# Substitutions in an antibody Fv against a HigA family antidote protein

The target is a HigA family addiction module antidote protein: MLQHAAHPGEVLKDELEELGITPTELARQIDVPANRMSQIIQGKRSITGDTALRLGHWFKTDPQFWMNLQAQFDLVAAQETAGETIQALPTRPTEQGASTQPR

The starting Fv, with each chain numbered sequentially: VH: EVQLVQSGAEVKKPGASVKVSCKASGYYFILHLMHWVRQAPGQGLEWIGYIDPGSGGTTYRRKFQGRVTMTADTSTSTVYMELSSLRSEDTAVYYCARPLTVFLLAPLKYWGQGTLVTVSS VL: DVQVTQSPSSLSASVGDRVTITCRSSQSVRDSYGDDLLSWYLHKPGKAPQLLIYEASNLKSGVPDRFSGSGSGTDFTLTISSLQPEDFATYYCQQSVSNPWTFGQGTKVEIK

The predicted pose of the binder on its target:
Amino acid sequence: MLQHAAHPGEVLKDELEELGITPTELARQIDVPANRMSQIIQGKRSITGDTALRLGHWFKTDPQFWMNLQAQFDLVAAQETAGETIQALPTRPTEQGASTQPR
Amino acid sequence: EVQLVQSGAEVKKPGASVKVSCKASGYYFILHLMHWVRQAPGQGLEWIGYIDPGSGGTTYRRKFQGRVTMTADTSTSTVYMELSSLRSEDTAVYYCARPLTVFLLAPLKYWGQGTLVTVSS
Amino acid sequence: DVQVTQSPSSLSASVGDRVTITCRSSQSVRDSYGDDLLSWYLHKPGKAPQLLIYEASNLKSGVPDRFSGSGSGTDFTLTISSLQPEDFATYYCQQSVSNPWTFGQGTKVEIK
Repeated sequence: MLQHAAHPGEVLKDELEELGITPTELARQIDVPANRMSQIIQGKRSITGDTALRLGHWFKTDPQFWMNLQAQFDLVAAQETAGETIQALPTRPTEQGASTQPR
Repeated sequence: EVQLVQSGAEVKKPGASVKVSCKASGYYFILHLMHWVRQAPGQGLEWIGYIDPGSGGTTYRRKFQGRVTMTADTSTSTVYMELSSLRSEDTAVYYCARPLTVFLLAPLKYWGQGTLVTVSS
Repeated sequence: DVQVTQSPSSLSASVGDRVTITCRSSQSVRDSYGDDLLSWYLHKPGKAPQLLIYEASNLKSGVPDRFSGSGSGTDFTLTISSLQPEDFATYYCQQSVSNPWTFGQGTKVEIK
């Protein structure tokens, strides 16, 4: 289901505000360059697996949480940019004469 | 601004069911658990359980297992708690509450205004 | 189940007094990261509970610094360094390390 999704950086910003921690201080604590953290917060840079592992450790959350946010954001963005074009593309052929089995 | 707005007070007879709603706003609804906590008159706080609105997964205190059902409607950002086979001791103020952070075991920062459920014969 | 027990159940104090409330859990509330998942709430009649302290000693943003938490493992303390008129309330400790989450029975603080 592709609905509006926040950029992971917006979610991260909101969580840090709840804890009273600045993005710069977080960057220092997880050993990530401050400019990378700033770009993530601004929505200009994606969260990678390495960053997700560092965030997961710091927040005591499953790193998959951050990767899922990034994946959902990327799909929604792609849908908004190219969704109609993609919808017009062909799908794989249906087998001739075959009946659909429940699964 | 995070807000949790609950449905109004209910008066029920023993044996009936009640369904309390909690409408969330000001945050991404599916990202945080929603807990339910109650307080009977003259008593302390009692945790009931929580729902993950993203997956629909629930965790209930054993005492309520079989009588409580929590559901979420992502299209309206609303969580429901239904309690069946009501007894007089279920008379309480029921609160929905959202954790401070996305951490699974984070404490409850944001609370609804409470819904008084009165069970009387 | 992890039970948490508060002491005292009630107390009376004057504005400016130092108030101490203790909380004892029947089992360790320490998670796998070494953090104590013990929180403190303030609750006034007709209002929703307010979170004051999480993870034993972390003051929630916006809570006055006259509130502090200490302790580890099974024994915890909430301290109000200088009681104010708005601090009249019932205080609860709560563990979140295991299901069911459990609250202490409450400590009612009355202002003389």

Every structure and effect on binding here is a computational prediction, and none has been measured in an experiment.

## 1. H:L31E

H:L31E, in CDR-H1, ranks far worse than the starting design, which remains the baseline. (H: and L: mark the heavy and light chains; target residues have no prefix.) The leucine lies against a hydrophobic patch formed by V11, F65 and L69, and with glutamate the model cannot place the Fv reliably. The likely cost is burying a carboxylate among side chains that offer nothing to replace its water.

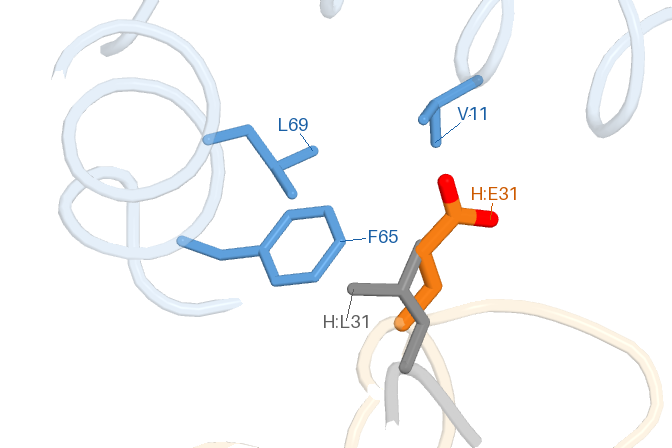
H:L31E, with the old side chain in gray, the new one in orange, and target residues V11, F65 and L69 in blue. The close-ups each come from a single predicted structure, whose polar contacts are dashed; only those that persist from model to model count as bonds in the text.

## 2. H:T101Y and H:V102N

The CDR-H3 pair H:T101Y and H:V102N is predicted to be very harmful. In the baseline, H:T101 rests on L19, while H:V102 touches E15 and F65 and hydrogen-bonds to E15 through its backbone. The mutant has no dependable binding mode to inspect. Tyrosine may be too bulky, or asparagine too polar beside F65, but we cannot separate the two.

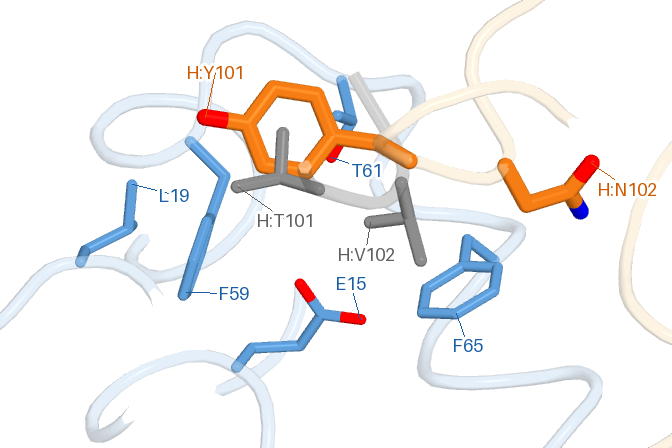
H:T101Y and H:V102N with target residues E15, L19, F59, T61 and F65.

## 3. H:Y28M and H:T101W

Combining H:Y28M in CDR-H1 with H:T101W is strongly disfavored by the calculation. The original residues contact A6 and L19 respectively, and where their replacements sit is uncertain. A large aromatic at H:101 is common to this mutant and the previous one, which hints at limited room, although each carries a second substitution.

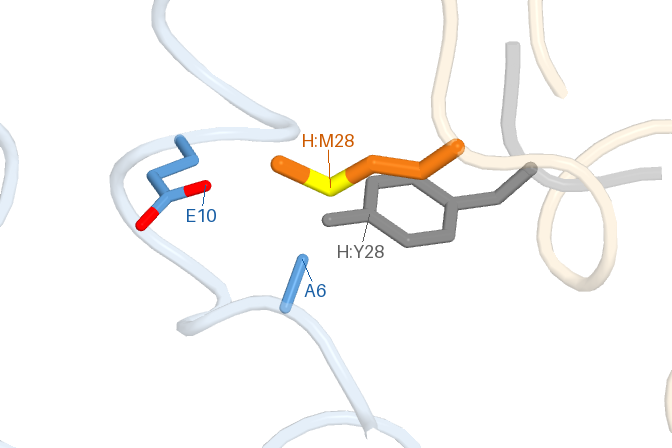
H:Y28M with target residues A6 and E10.

## 4. H:F103Y

With H:F103Y in CDR-H3, the design ranks far better and becomes the baseline. Either ring lies against target K60, and elsewhere H:R98 gains a salt bridge to E18. The hydroxyl may suit the polar surroundings of K60, which also pairs with L:D31, L:D35 and L:E55. No new hydrogen bond from the tyrosine to the target appears, however, so its own contacts do not explain the size of the gain.

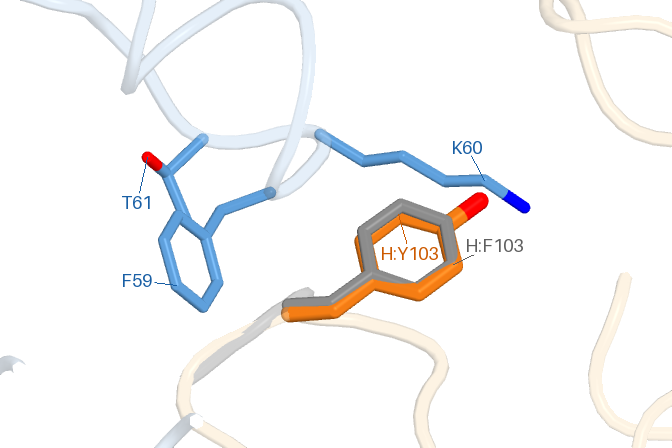
H:F103Y with target residues F59, K60 and T61.

## 5. H:V102L

H:V102L is predicted to be harmless but no real improvement, and the baseline keeps valine. Leucine preserves the backbone hydrogen bond to E15 and the contacts with E15 and F65, while exchanging T61 for W66. Meanwhile the H:H32 hydrogen bond to E15 and the H:R98 salt bridge disappear. Reaching another aromatic residue may roughly offset those polar losses.

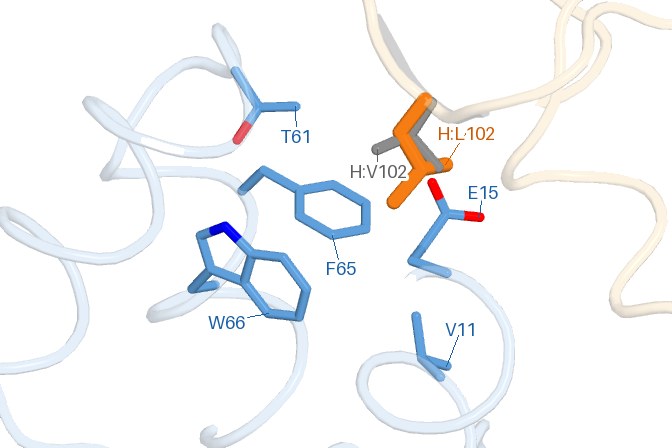
H:V102L with target residues V11, E15, T61, F65 and W66.

## 6. H:Y103F and L:D36N

The reversion H:Y103F, together with L:D36N in CDR-L1, ranks far worse. Phenylalanine still meets target K60, and L:36 has no lasting target contact in either form. Yet the salt bridges from H:R98 to E18 and from L:D31 to K60 are lost, as is the L:Y54 contact with L19. Mutant 4 makes the missing hydroxyl a reasonable suspect, though L:D36N could contribute indirectly.

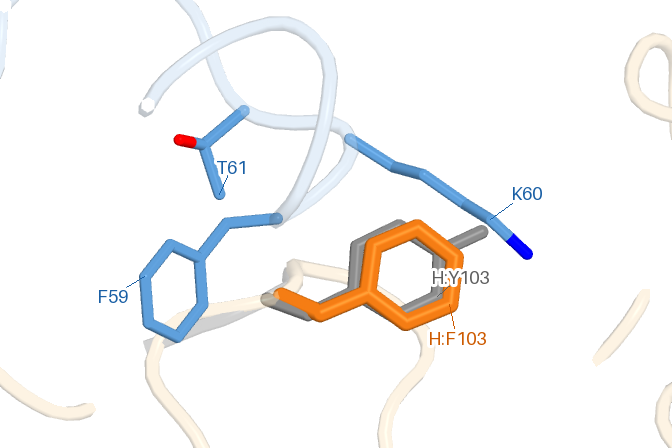
H:Y103F with target residues F59, K60 and T61.

## 7. H:L31F and L:D35T

H:L31F with L:D35T is predicted to do considerable harm. Phenylalanine keeps V11 and L69 and reaches F65, which the leucine in this baseline does not. In CDR-L1, threonine offers target K60 a hydrogen bond where aspartate makes a salt bridge. The lost charge may outweigh the extra hydrophobic contact, or the ring may crowd the patch.

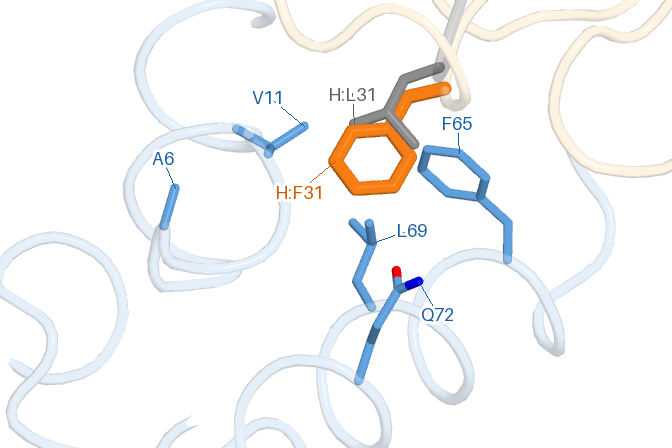
H:L31F with target residues A6, V11, F65, L69 and Q72.

## 8. H:L100K

H:L100K, in CDR-H3, is heavily disfavored. Leucine lies against E18, so a lysine might seem well placed for a salt bridge, but no trustworthy complex emerges. This position probably needs nonpolar packing along the glutamate's side chain, and a nearby acid need not repay the cost of partly burying a charge.

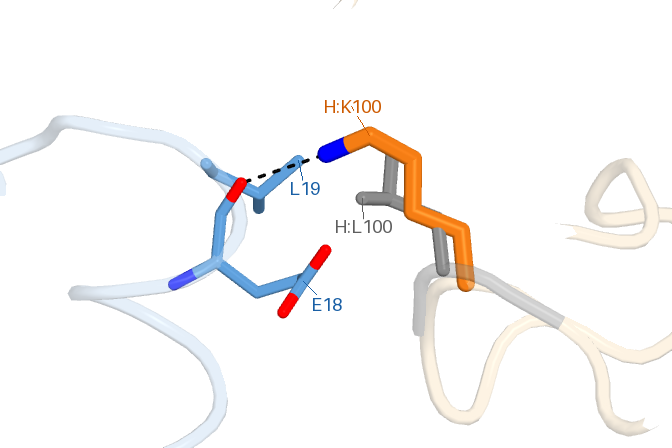
H:L100K with target residues E18 and L19.

## 9. H:T101R

One residue along, H:T101R ranks far below the baseline. Threonine sits against L19, whereas arginine leaves the Fv without a well-defined placement, despite the acidic E15 and E18 nearby. This time the substitution stands alone. Taken with the tyrosine and tryptophan mutants, it suggests that H:101 needs a compact side chain.

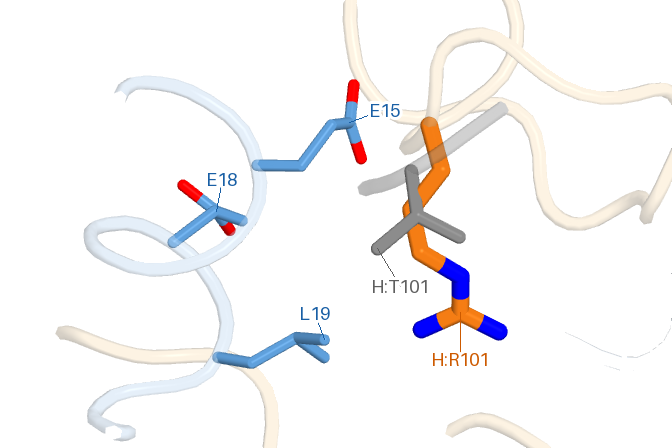
H:T101R with target residues E15, E18 and L19.

## 10. H:L100F and L:Y33A

Pairing H:L100F with L:Y33A in CDR-L1 is predicted to be very harmful. Phenylalanine adds L19 to the existing E18 contact, but alanine hardly reaches target K60, which the tyrosine lies against. The antibody's own L:K60 gains a salt bridge to E18, while H:H32 and H:R98 lose their bonds to E15 and E18. Uncovering the target lysine is a plausible cause, as is disturbance from the larger ring at H:100.

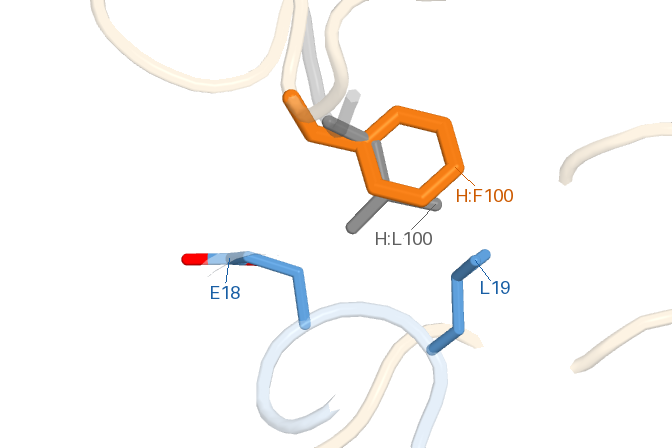
H:L100F with target residues E18 and L19.

## 11. H:H32Y and L:K60A

H:H32Y in CDR-H1, with L:K60A in CDR-L2, is favored by the calculation, and both enter the baseline. Tyrosine keeps histidine's hydrogen bond to E15 and also packs against that residue. H:T101 now touches E15 too, although the H:R98 salt bridge goes. Neither residue at L:60 holds a steady target contact here. A closer fit around E15 is the visible explanation, but an indirect benefit from the alanine cannot be excluded.

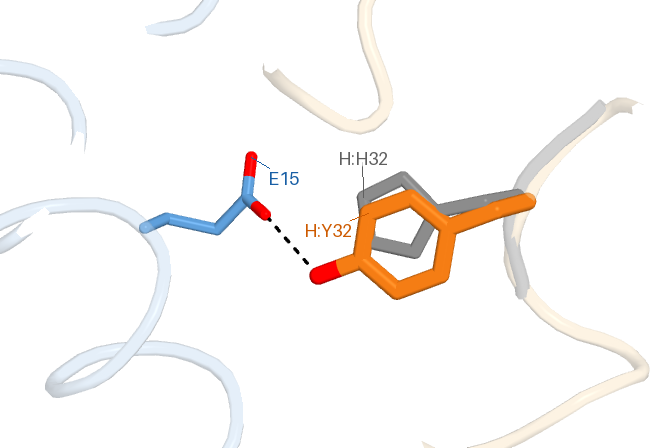
H:H32Y with target residue E15.

## 12. H:Y110R

At the end of CDR-H3, H:Y110R ranks worse. Tyrosine both hydrogen-bonds to E18 and rests against it, and arginine replaces this with a salt bridge. H:R98 also pairs with E18 and H:L100 reaches L19, while H:T101 loses E15. The ring's fit seems to be worth more than added ion pairs, perhaps because the arginines compete for the same carboxylate.

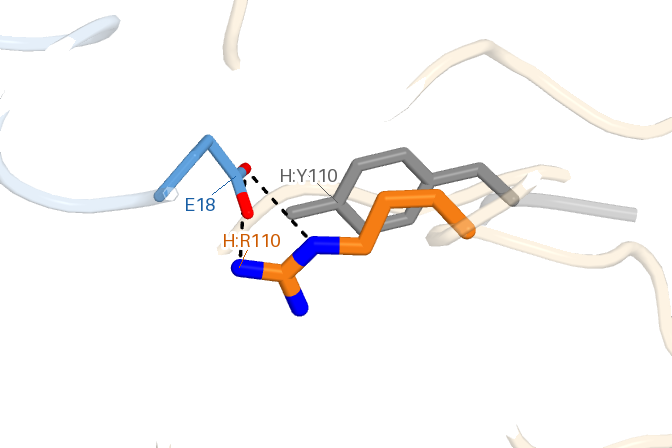
H:Y110R with target residue E18.

## 13. H:Y28V and H:V102K

The mutant carrying H:Y28V and H:V102K is strongly disfavored. In this baseline H:Y28 contacts A6 and V11 and hydrogen-bonds to E10 and the H7 backbone. H:V102 sits among E15, T61 and F65, with its backbone bonded to E15. The new complex is too uncertain to read, but valine cannot supply tyrosine's side-chain hydrogen bonds, and lysine would bring a charge up against F65. Either could matter.

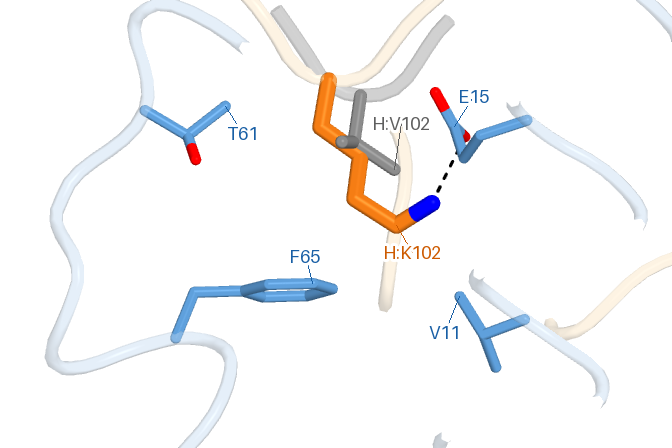
H:V102K with target residues V11, E15, T61 and F65.

## 14. H:D52N and H:Y103F

H:D52N in CDR-H2, combined with H:Y103F, is predicted to be harmful. H:52 makes no persistent target contact before or after. The ring at H:103 shifts from target K60 to F59 and T61, L:D31 and L:E55 lose their salt bridges to K60, and H:Y32 no longer packs against E15. This fits the idea that the hydroxyl helps organize the lysine's surroundings, though the share due to H:D52N is unknown.

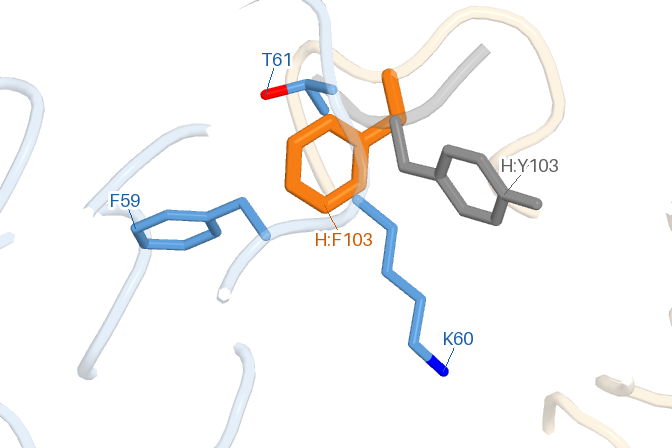
H:Y103F with target residues F59, K60 and T61.

## 15. L:Y33E

L:Y33E ranks worse than the baseline. Glutamate lies against target K60, as tyrosine does, but forms no salt bridge with it. Since the lysine already has acidic partners, another carboxylate may mainly repel them while giving up a broad aromatic surface.

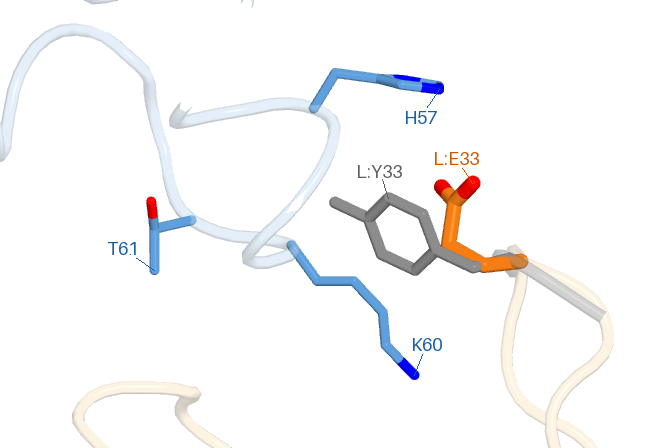
L:Y33E with target residues H57, K60 and T61.

## 16. H:Y28V

On its own, H:Y28V is disfavored. Valine only grazes A6, giving up V11 and the hydrogen bonds to H7 and E10, and a regained contact between H:L31 and F65 apparently does not compensate. The penalty is milder than in mutant 13, made from the same baseline, which implies that H:V102K adds harm there.

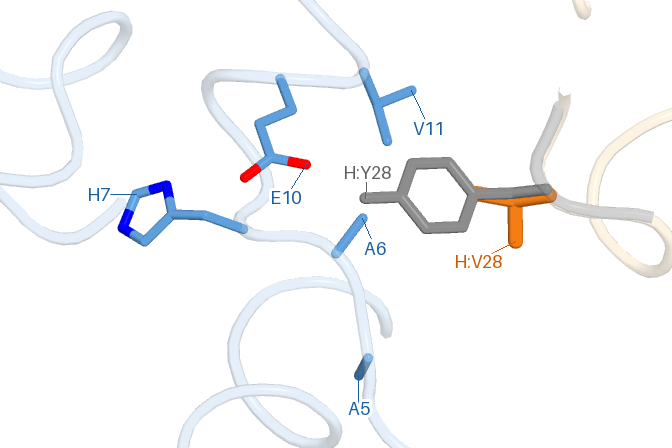
H:Y28V with target residues A5, A6, H7, E10 and V11.

## 17. H:V102L and L:S61K

H:V102L, now with L:S61K in CDR-L2, is predicted to be helpful, and both are carried forward. Leucine again trades T61 for W66 while keeping F65, E15 and the backbone hydrogen bond. H:L31 gains F65, and H:T101 loses E15. Like serine, L:K61 only brushes E17 and E18, though it may attract them at a distance. Leucine alone is neutral in mutant 5, which points toward the lysine, but the baseline has since changed and the credit remains uncertain.

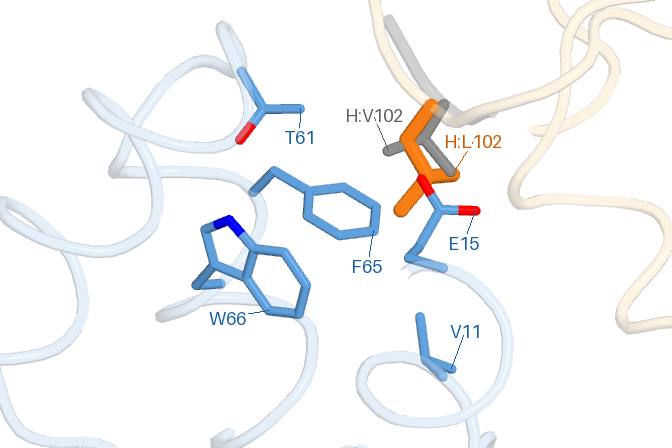
H:V102L with target residues V11, E15, T61, F65 and W66.

## 18. H:L105G and L:K61S

H:L105G in CDR-H3, with the reversion L:K61S, ranks far worse, and neither is kept. H:105 has no regular target contact in either form, and serine loses the faint approach to E17 and E18. Elsewhere H:L102 leaves W66 and L:D31 loses its salt bridge to K60, while H:T101 regains E15. Glycine may loosen the loop that presents the contacting residues, and losing the positive charge may add to the cost.

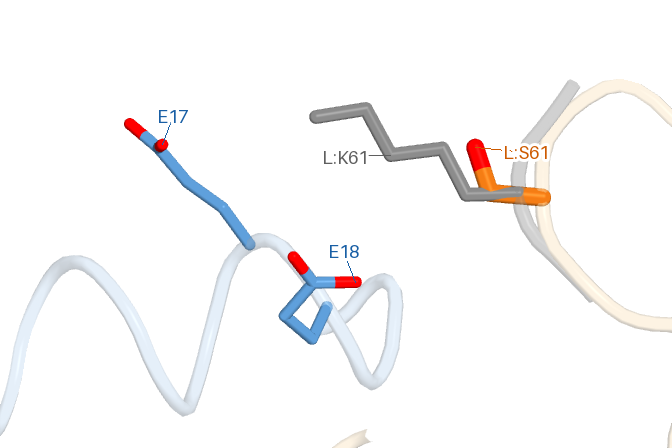
L:K61S with target residues E17 and E18.

## The final design and what the target wants

The best design is mutant 17, which carries H:H32Y, H:V102L, H:F103Y, L:K60A and L:S61K. It ranks far better than the start, and its interface is predicted with confidence.

Its sequence: VH: EVQLVQSGAEVKKPGASVKVSCKASGYYFILYLMHWVRQAPGQGLEWIGYIDPGSGGTTYRRKFQGRVTMTADTSTSTVYMELSSLRSEDTAVYYCARPLTLYLLAPLKYWGQGTLVTVSS VL: DVQVTQSPSSLSASVGDRVTITCRSSQSVRDSYGDDLLSWYLHKPGKAPQLLIYEASNLAKGVPDRFSGSGSGTDFTLTISSLQPEDFATYYCQQSVSNPWTFGQGTKVEIK

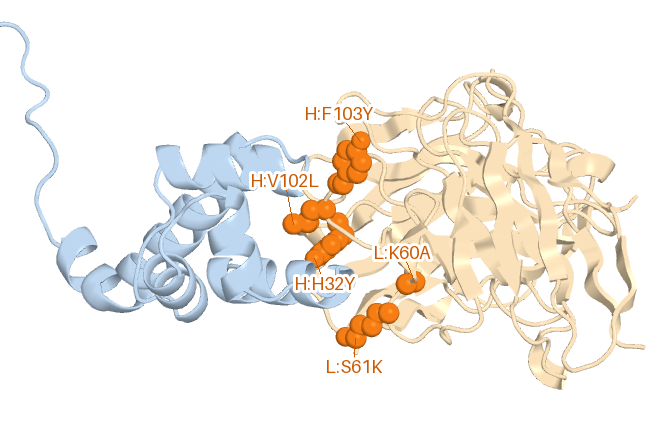
The whole final complex, with the target in pale blue, the Fv in pale orange and the side chains that differ from the start as orange spheres.

The predictions favor nonpolar side chains over the target's V11, F65, W66 and L69: leucine at H:31, and leucine or valine at H:102. At the edge of that patch they prefer tyrosine at H:28, long enough to hydrogen-bond to H7 and E10.

Along the helix bearing E15, E18 and L19, they favor packing combined with neutral hydrogen bonds. Tyrosines at H:32 and H:110 provide both, supported by the H:102 backbone, H:L100, a compact H:T101 and L:Y54. Around target K60, the preferred arrangement combines acids at L:31, L:35 and L:55 with tyrosines at L:33 and H:103, where the hydroxyl gives the clearest predicted gain from a single substitution.

The calculation argues against glutamate at H:31 or L:33, bulk at H:101 and shortening H:28, and less certainly against glycine at H:105. It also disfavors the basic residues tried at H:100, H:101, H:102 and H:110, even though the facing helix is acidic. The only added positive charge in a favored mutant sits at the rim, at L:61.